User: The target is the regulator of cell morphogenesis and NO signaling from Gammaproteobacteria.

Target sequence: MAYRDQPLGELALSIPRASALFRKYDMDYCCGGKQTLARAAARKELDVEVIEAELAKLAEQPIEKDWRSAPAGRNH

Starting nanobody, numbered sequentially: QVQLQESGGGLEQAGDSLRLSCAASGLTDNTIGMGWFRQAPGKEREFVAYILLLGGSTYYTNSVKGRFTISRDNAKNTVYLQMNSLKPEDTAVYYCARIVRIGRSGRRLGADYWGQGTQVTVSS

In silico complex, binder last:
């Protein structure tokens, strides 16, 4: 199933740092994340193909420390 | 505050190579990427390339694809544009910019901070 057709909440669970990516794009990730990536990107007038390419790169990366992030980013 | 400083511009002959640098400071967590734009005399500023900071994806306008490479130095907050096989039509002022938004079809880039620009001149 293409990333664009998957709910944000499922992507956030399966792809490391996907929630950080969604936060950078100010996408609605909270409340169970039931919107698909395509719908969330469309609501923000964002390019879903760019977001999918970034998710693919994150999925292929090993564990990575983000020295610039605060630990509690989910309630912003 | 975000500050961007370009360097590396100059006078080159067609076929030569040149590397531009953009030193960035003050980037915040809402920064999606960094990009290069250029403005030739009498023309509007146009997109050249951008790199996304989290995943490292790169994108290029068609006229530079295969000749220019955007990259970053993770240790220095510095973004580079390697320009190979330069052509006279590459002559422009090149600007570095912070990207905070990528719109549909990759065409509506939200750039909110710009460097001063560096001149690149390519003679035949």

All structures and outcomes here are computed, so the rankings reflect predictions rather than measured affinities.

What happens with serine in place of the nanobody's Gly106, in CDR3?

Reply: Predicted affinity is essentially unchanged, and the starting design remains the reference. The glycine's backbone hydrogen-bonds to the target's Asp47. The mutant's placement is uncertain, so whether serine keeps that bond is unknown.

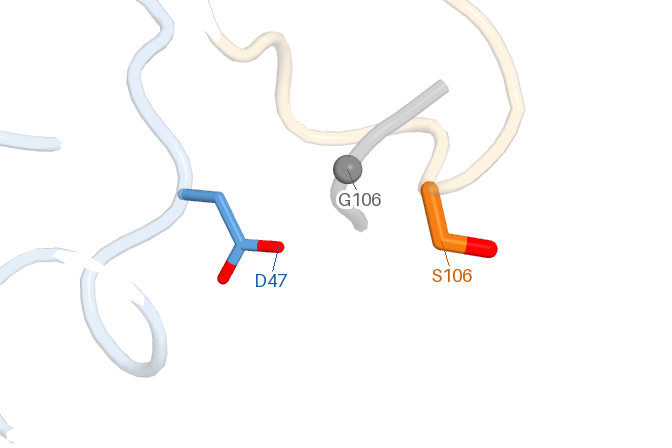
Serine in place of Gly106 near the target's Asp47, with old side chains gray, new ones orange and target residues blue. Each close-up shows one of several predicted models, with close polar atoms joined by dashes; a bond that most other predictions lack is treated as absent in the text.

User: What about isoleucine in place of Leu54, in CDR2?

Reply: This mutant ranks worse. Leu54 nestles among the target's Arg17, Ala20, Leu21, Lys24 and Leu58. Isoleucine is just as hydrophobic but branches closer to the backbone, which may suit this patch less well. No dependable pose is available to check that.

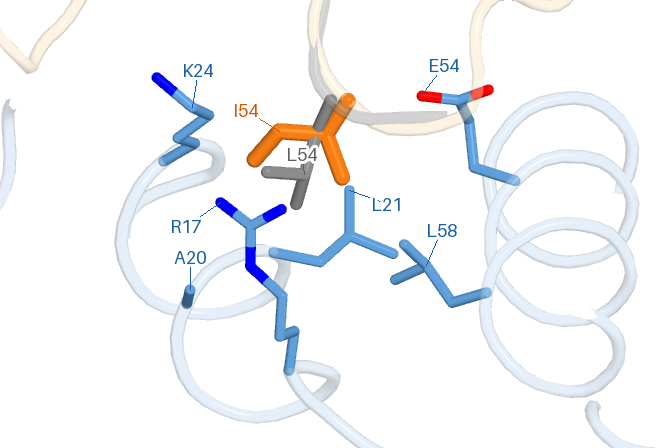
Isoleucine in place of Leu54, overlaid on the reference pose near the target's Ala20, Leu21 and Leu58.

User: And aspartate in place of the neighboring Gly55?

Reply: Predicted affinity decreases. The glycine donates a backbone hydrogen bond to the target's Glu54. The mutant's position is unresolved, but aspartate would plausibly repel that glutamate and restrict the loop's backbone.

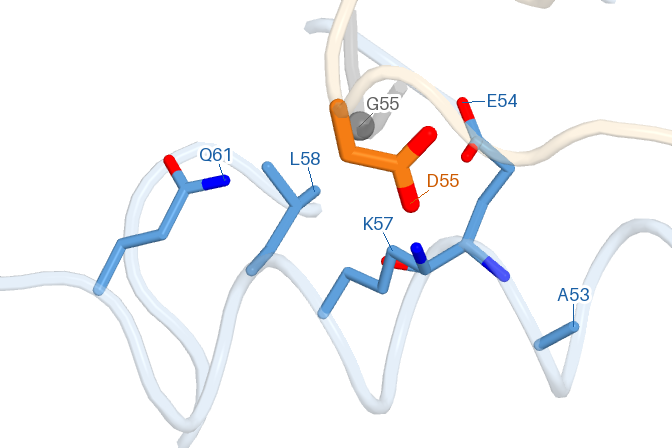
Aspartate in place of Gly55, overlaid on the reference pose near the target's Glu54 and Lys57.

User: How does arginine in place of Ile32, in CDR1, fare?

Reply: It ranks worse. Ile32 rests against the target's Tyr25, giving the ring a compact, nonpolar partner. Arginine is longer and charged, so it may fit poorly there, although its contacts cannot be modelled reliably.

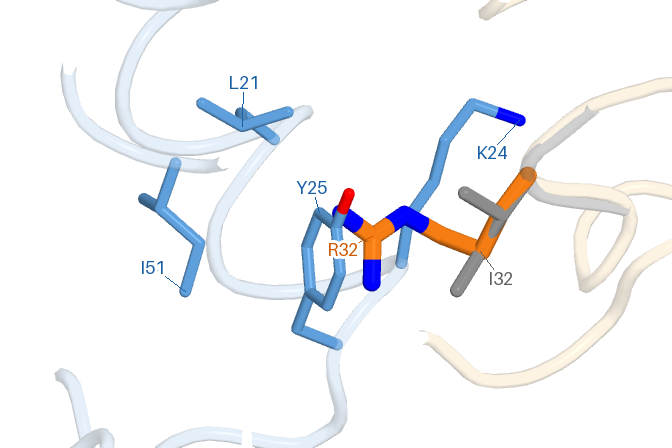
Arginine in place of Ile32, overlaid on the reference pose near the target's Lys24 and Tyr25.

User: What does threonine in place of Ser57, in CDR2, do?

Reply: Predicted affinity increases, and this mutant becomes the reference. Like serine, threonine hydrogen-bonds to the target's Glu54 through both backbone and side chain. It also leans against Glu54, whereas serine leans against Lys57. The added methyl group probably improves the fit while preserving the hydroxyl. Nearby, the nanobody's Leu54 loses its contact with the target's Lys24.

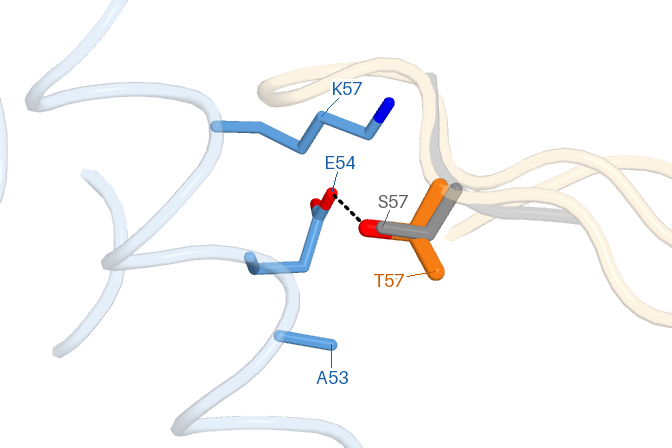
Threonine in place of Ser57, beside the target's Ala53, Glu54 and Lys57.

User: Suppose that position gets arginine in place of Thr57?

Reply: The mutant ranks far worse, with no clear placement on the target. A positive charge might seem a good match for the target's Glu54, but arginine gives up threonine's short-range hydroxyl bond. It probably also overreaches a spot suited to a small residue.

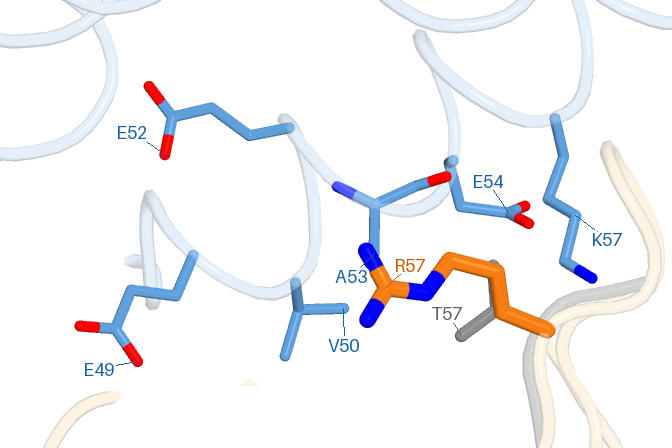
Arginine in place of Thr57, overlaid on the reference pose near the target's Ala53, Glu54 and Lys57.

User: What about glutamate in place of Leu54, threonine in place of Gly55 and proline in place of Thr57, together?

Reply: Predicted affinity decreases sharply, and the pose becomes uncertain. In the reference, Leu54 covers the target's Ala20, Leu21 and Leu58, Gly55 hydrogen-bonds to its Glu54 and Gln61, and Thr57 also bonds to Glu54. The mutant would bring charge to a hydrophobic patch and bulk to the glycine site, while proline has neither a hydroxyl nor a backbone NH to donate. Any of these could contribute.

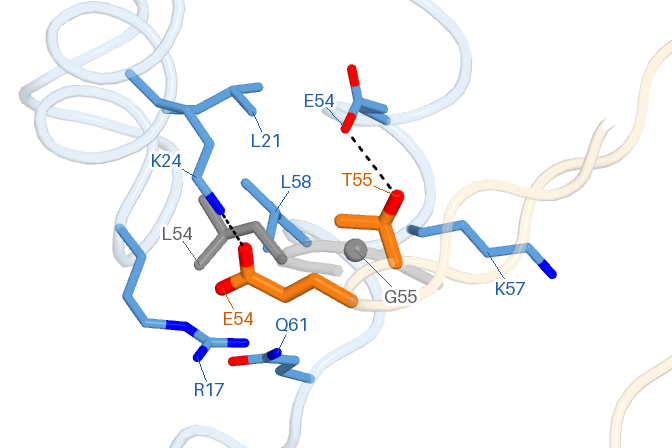
Glutamate in place of Leu54 and threonine in place of Gly55, near the target's Leu21, Glu54 and Leu58.

User: And leucine in place of Gly103, in CDR3?

Reply: It ranks about level with the reference and is not kept. Glycine only grazes the target's Glu45, Leu46 and Asp47, while leucine settles against Glu45. However, the nanobody's Arg101 loses its hydrogen bonds to the backbone of the target's Lys44 and Glu45, so gain and loss may cancel.

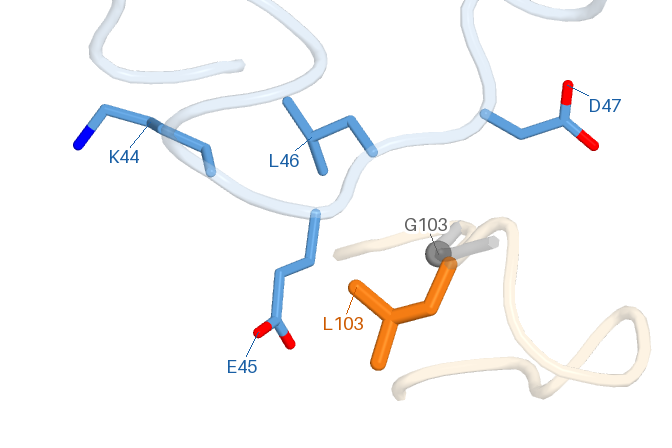
Leucine in place of Gly103, beside the target's Glu45, Leu46 and Asp47.

User: How about phenylalanine in place of Ile32?

Reply: Predicted affinity decreases. An aromatic ring could in principle replace isoleucine's contact with the target's Tyr25, but no trustworthy pose emerges. Since arginine also ranks worse here, the site may have little room for larger residues, charged or not.

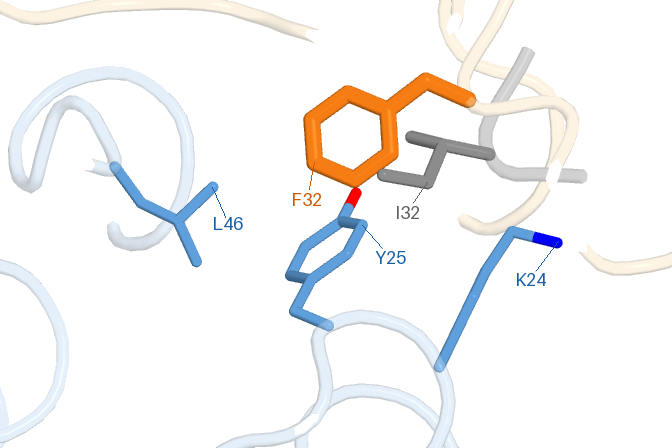
Phenylalanine in place of Ile32, near the target's Lys24, Tyr25 and Leu46.

User: What if CDR3 takes leucine in place of Gly103, serine in place of Arg107 and serine in place of Gly110?

Reply: This mutant ranks far better and becomes the reference, carrying all three substitutions forward. The contacts do not explain the gain. Leu103, like the glycine, only brushes the target's Glu45, Leu46 and Asp47, and positions 107 and 110 make no lasting contact before or after. The nanobody's Arg101 even loses its hydrogen bond to Glu45, and Arg104 no longer rests against that residue.

Leucine alone makes little difference, so one or both serines probably matter, perhaps by shaping the loop together with it.

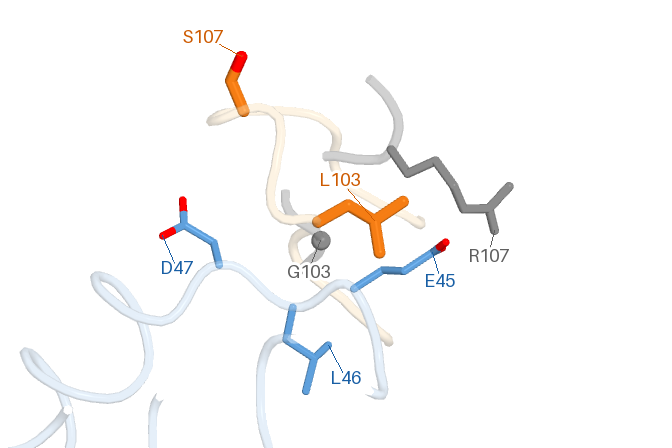
Leucine in place of Gly103 and serine in place of Arg107, with the target's Glu45, Leu46 and Asp47.

User: What comes of proline in place of Gly106?

Reply: Predicted affinity increases, making this the new reference. By now Gly106 has no persistent contact with the target, and proline has none either. The nanobody's Leu103, though, comes to rest on the target's Leu46. Proline's rigid ring may hold CDR3 in a shape that brings these leucines together.

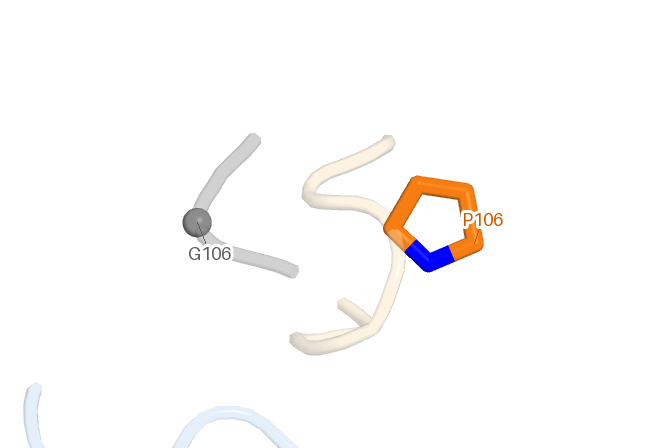
Proline in place of Gly106, with the earlier nanobody overlaid on the new pose and no target residue close enough to show.

User: Now take aspartate in place of Gly56, serine in place of Thr57 and glycine in place of Leu103.

Reply: That combination ranks far worse and has no reliable pose. Gly56 and Thr57 both hydrogen-bond to the target's Glu54, so aspartate would put a like charge nearby while serine removes threonine's methyl contact. Glycine also takes away the side chain lying on the target's Leu46. Their separate effects are unknown.

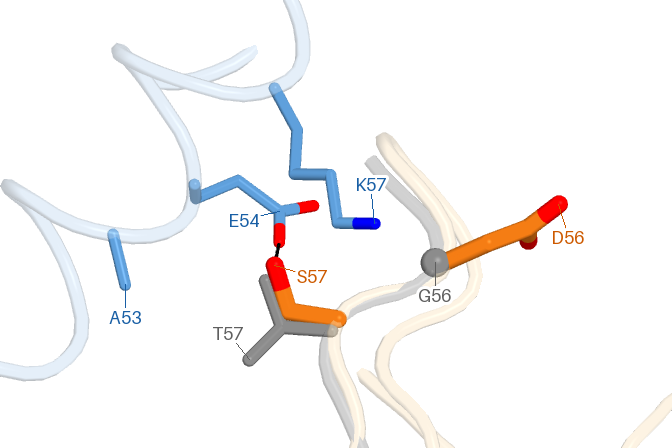
Serine in place of Thr57 and aspartate in place of Gly56, near the target's Ala53, Glu54 and Lys57.

User: What about glycine in place of Arg101, in CDR3?

Reply: Predicted affinity decreases steeply. In the reference, Arg101 hydrogen-bonds to the backbone of the target's Lys24 and lies along Tyr25 and Leu46. The mutant cannot be placed with confidence, but glycine offers neither arginine's long stem nor its polar tip, and it may loosen the loop too.

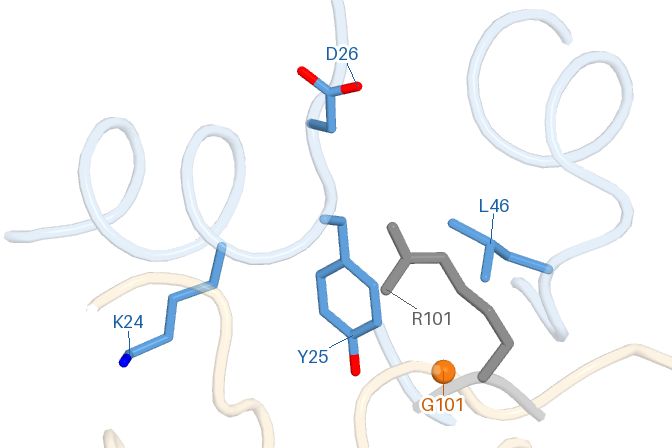
Glycine in place of Arg101, near the target's Lys24, Tyr25 and Leu46.

User: And lysine in place of Tyr50, tyrosine in place of Leu52 and histidine in place of Arg104?

Reply: The mutant ranks far worse, and the nanobody shifts on the target. In CDR2, Lys50 loses tyrosine's light touch on the target's Val50. Tyr52 keeps leucine's contact with Glu54 and also reaches Val50, while the nanobody's Thr57 gains a contact with Ala53.

CDR3, however, loses much of its hold. Arg104 has a backbone hydrogen bond to the target's Glu45 and rests on Leu46 and Asp47, whereas His104 makes no stable contact. The nanobody's Arg101 lets go of Lys24 and Leu46, and Ile102 loses its backbone bond to Asp47. These losses probably outweigh the gains, but no single substitution can be blamed.

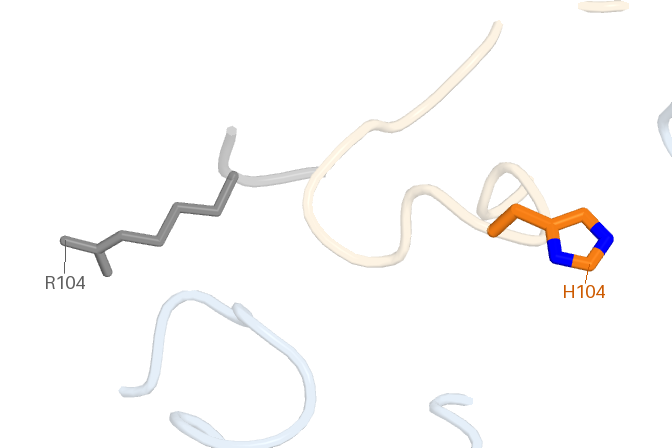
Histidine in place of Arg104, with the earlier nanobody overlaid on the new pose and no target residue close enough to show.

User: How do tryptophan in place of Leu53, serine in place of Thr57 and isoleucine in place of Val100 fare together?

Reply: Predicted affinity decreases greatly. Tryptophan, like leucine, merely skims the target's Glu54, and position 100 in CDR3 has no steady contact either way. Ser57 lacks threonine's hydrogen bonds and close fit to Glu54, although the nanobody's Ile32 gains a contact with the target's Lys24. Serine makes those bonds in the starting design, so the accompanying substitutions may help displace it.

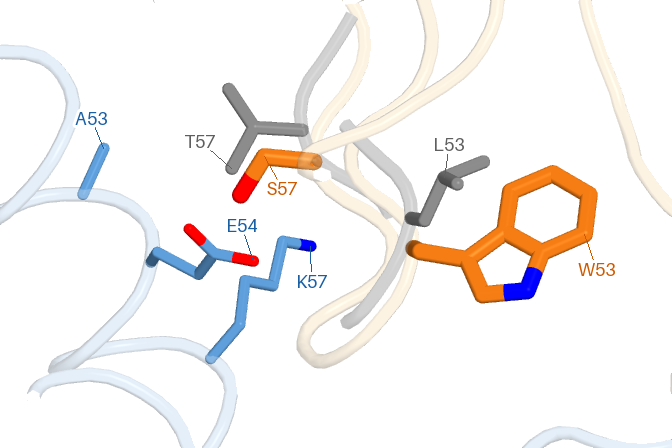
Serine in place of Thr57 and tryptophan in place of Leu53, with the target's Ala53, Glu54 and Lys57.

User: What does methionine in place of Arg104 do?

Reply: It ranks worse. Methionine keeps the backbone hydrogen bond to the target's Glu45 and the contact with Asp47, but no longer lies against Leu46. It also lacks arginine's positive charge, which probably suits this acidic loop.

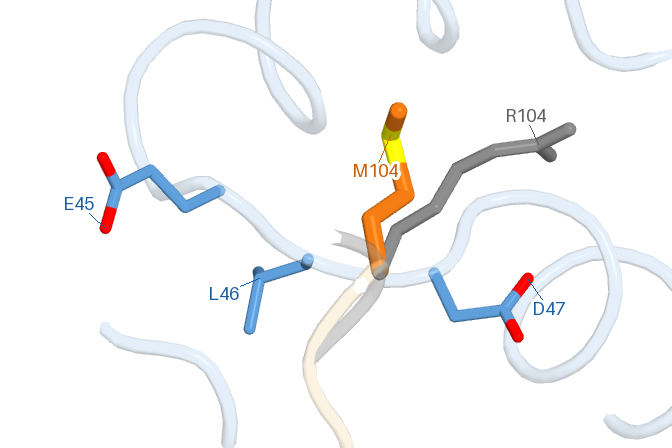
Methionine in place of Arg104, with the earlier nanobody overlaid on the new pose beside the target's Glu45, Leu46 and Asp47.

User: And tyrosine in place of Leu53, in CDR2?

Reply: Predicted affinity decreases. Both residues make only glancing contact with the target's Glu54, so the contacts give no explanation. A bulky ring might disturb the shape of CDR2, which would also fit the mutant containing tryptophan here.

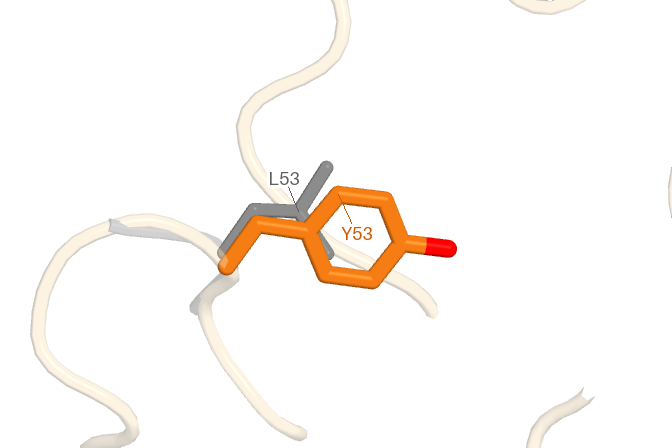
Tyrosine in place of Leu53, with no target residue close enough to show.

User: What about leucine in place of Ile32, threonine in place of Leu52 and tyrosine in place of Gly55?

Reply: This mutant ranks far worse, and its placement is doubtful. The substitutions reshape the side chain on the target's Tyr25, shorten one resting on Glu54, and add a large ring where glycine's backbone bonds to Glu54. Each could weaken the fit, but none is isolated here.

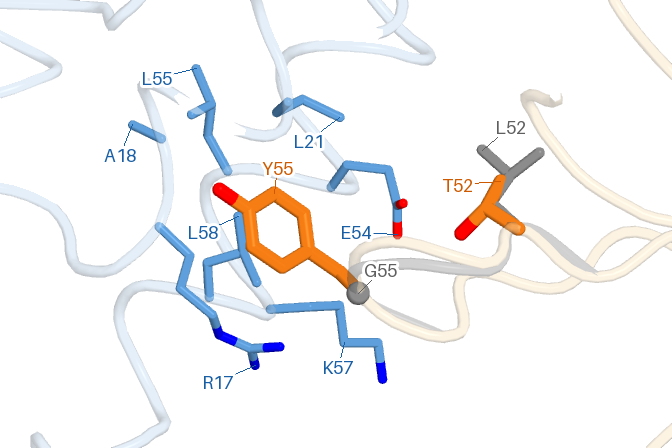
Tyrosine in place of Gly55 and threonine in place of Leu52, overlaid on the reference pose near the target's Glu54, Lys57 and Leu58.

User: Which design ranks best overall?

Reply: The one combining Thr57, Leu103, Pro106, Ser107 and Ser110. It ranks far better than the start, and its interface is predicted with confidence.

Final sequence: QVQLQESGGGLEQAGDSLRLSCAASGLTDNTIGMGWFRQAPGKEREFVAYILLLGGTTYYTNSVKGRFTISRDNAKNTVYLQMNSLKPEDTAVYYCARIVRILRSPSRLSADYWGQGTQVTVSS

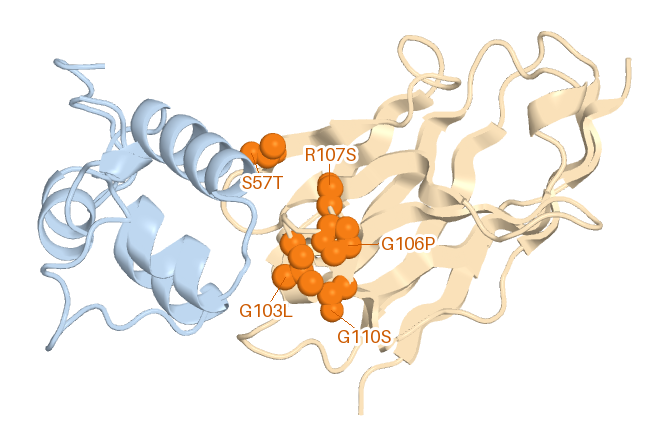
The final complex, with the target pale blue, the nanobody pale orange and side chains that differ from the start as orange spheres.

User: What does this target want from a binder?

Reply: The predictions favor a CDR2 built around the target's Glu54, with backbone hydrogen bonds from Gly55 and Gly56, a small hydroxyl-bearing residue at 57, preferably threonine, and Leu52 alongside. The nanobody's Leu54 suits the hydrophobic patch of Ala20, Leu21 and Leu58. In CDR1, the backbones of Asp29 and Thr31 bond to the target's Lys24, and the compact Ile32 meets Tyr25.

In CDR3, they favor arginine at 101, spanning the target's Lys24, Tyr25 and Leu46, and at 104, along the acidic loop. The backbones of Ile102 and Arg104 pair with the target's Asp47 and Glu45, while Ile102 covers Val50 and Leu103 covers Leu46. Pro106 appears to help indirectly, as may the serines at 107 and 110.

The predictions argue against larger residues at the nanobody's 32, 53 and 57, isoleucine at 54, acidic side chains near the target's Glu54, and giving up Arg101 or Arg104.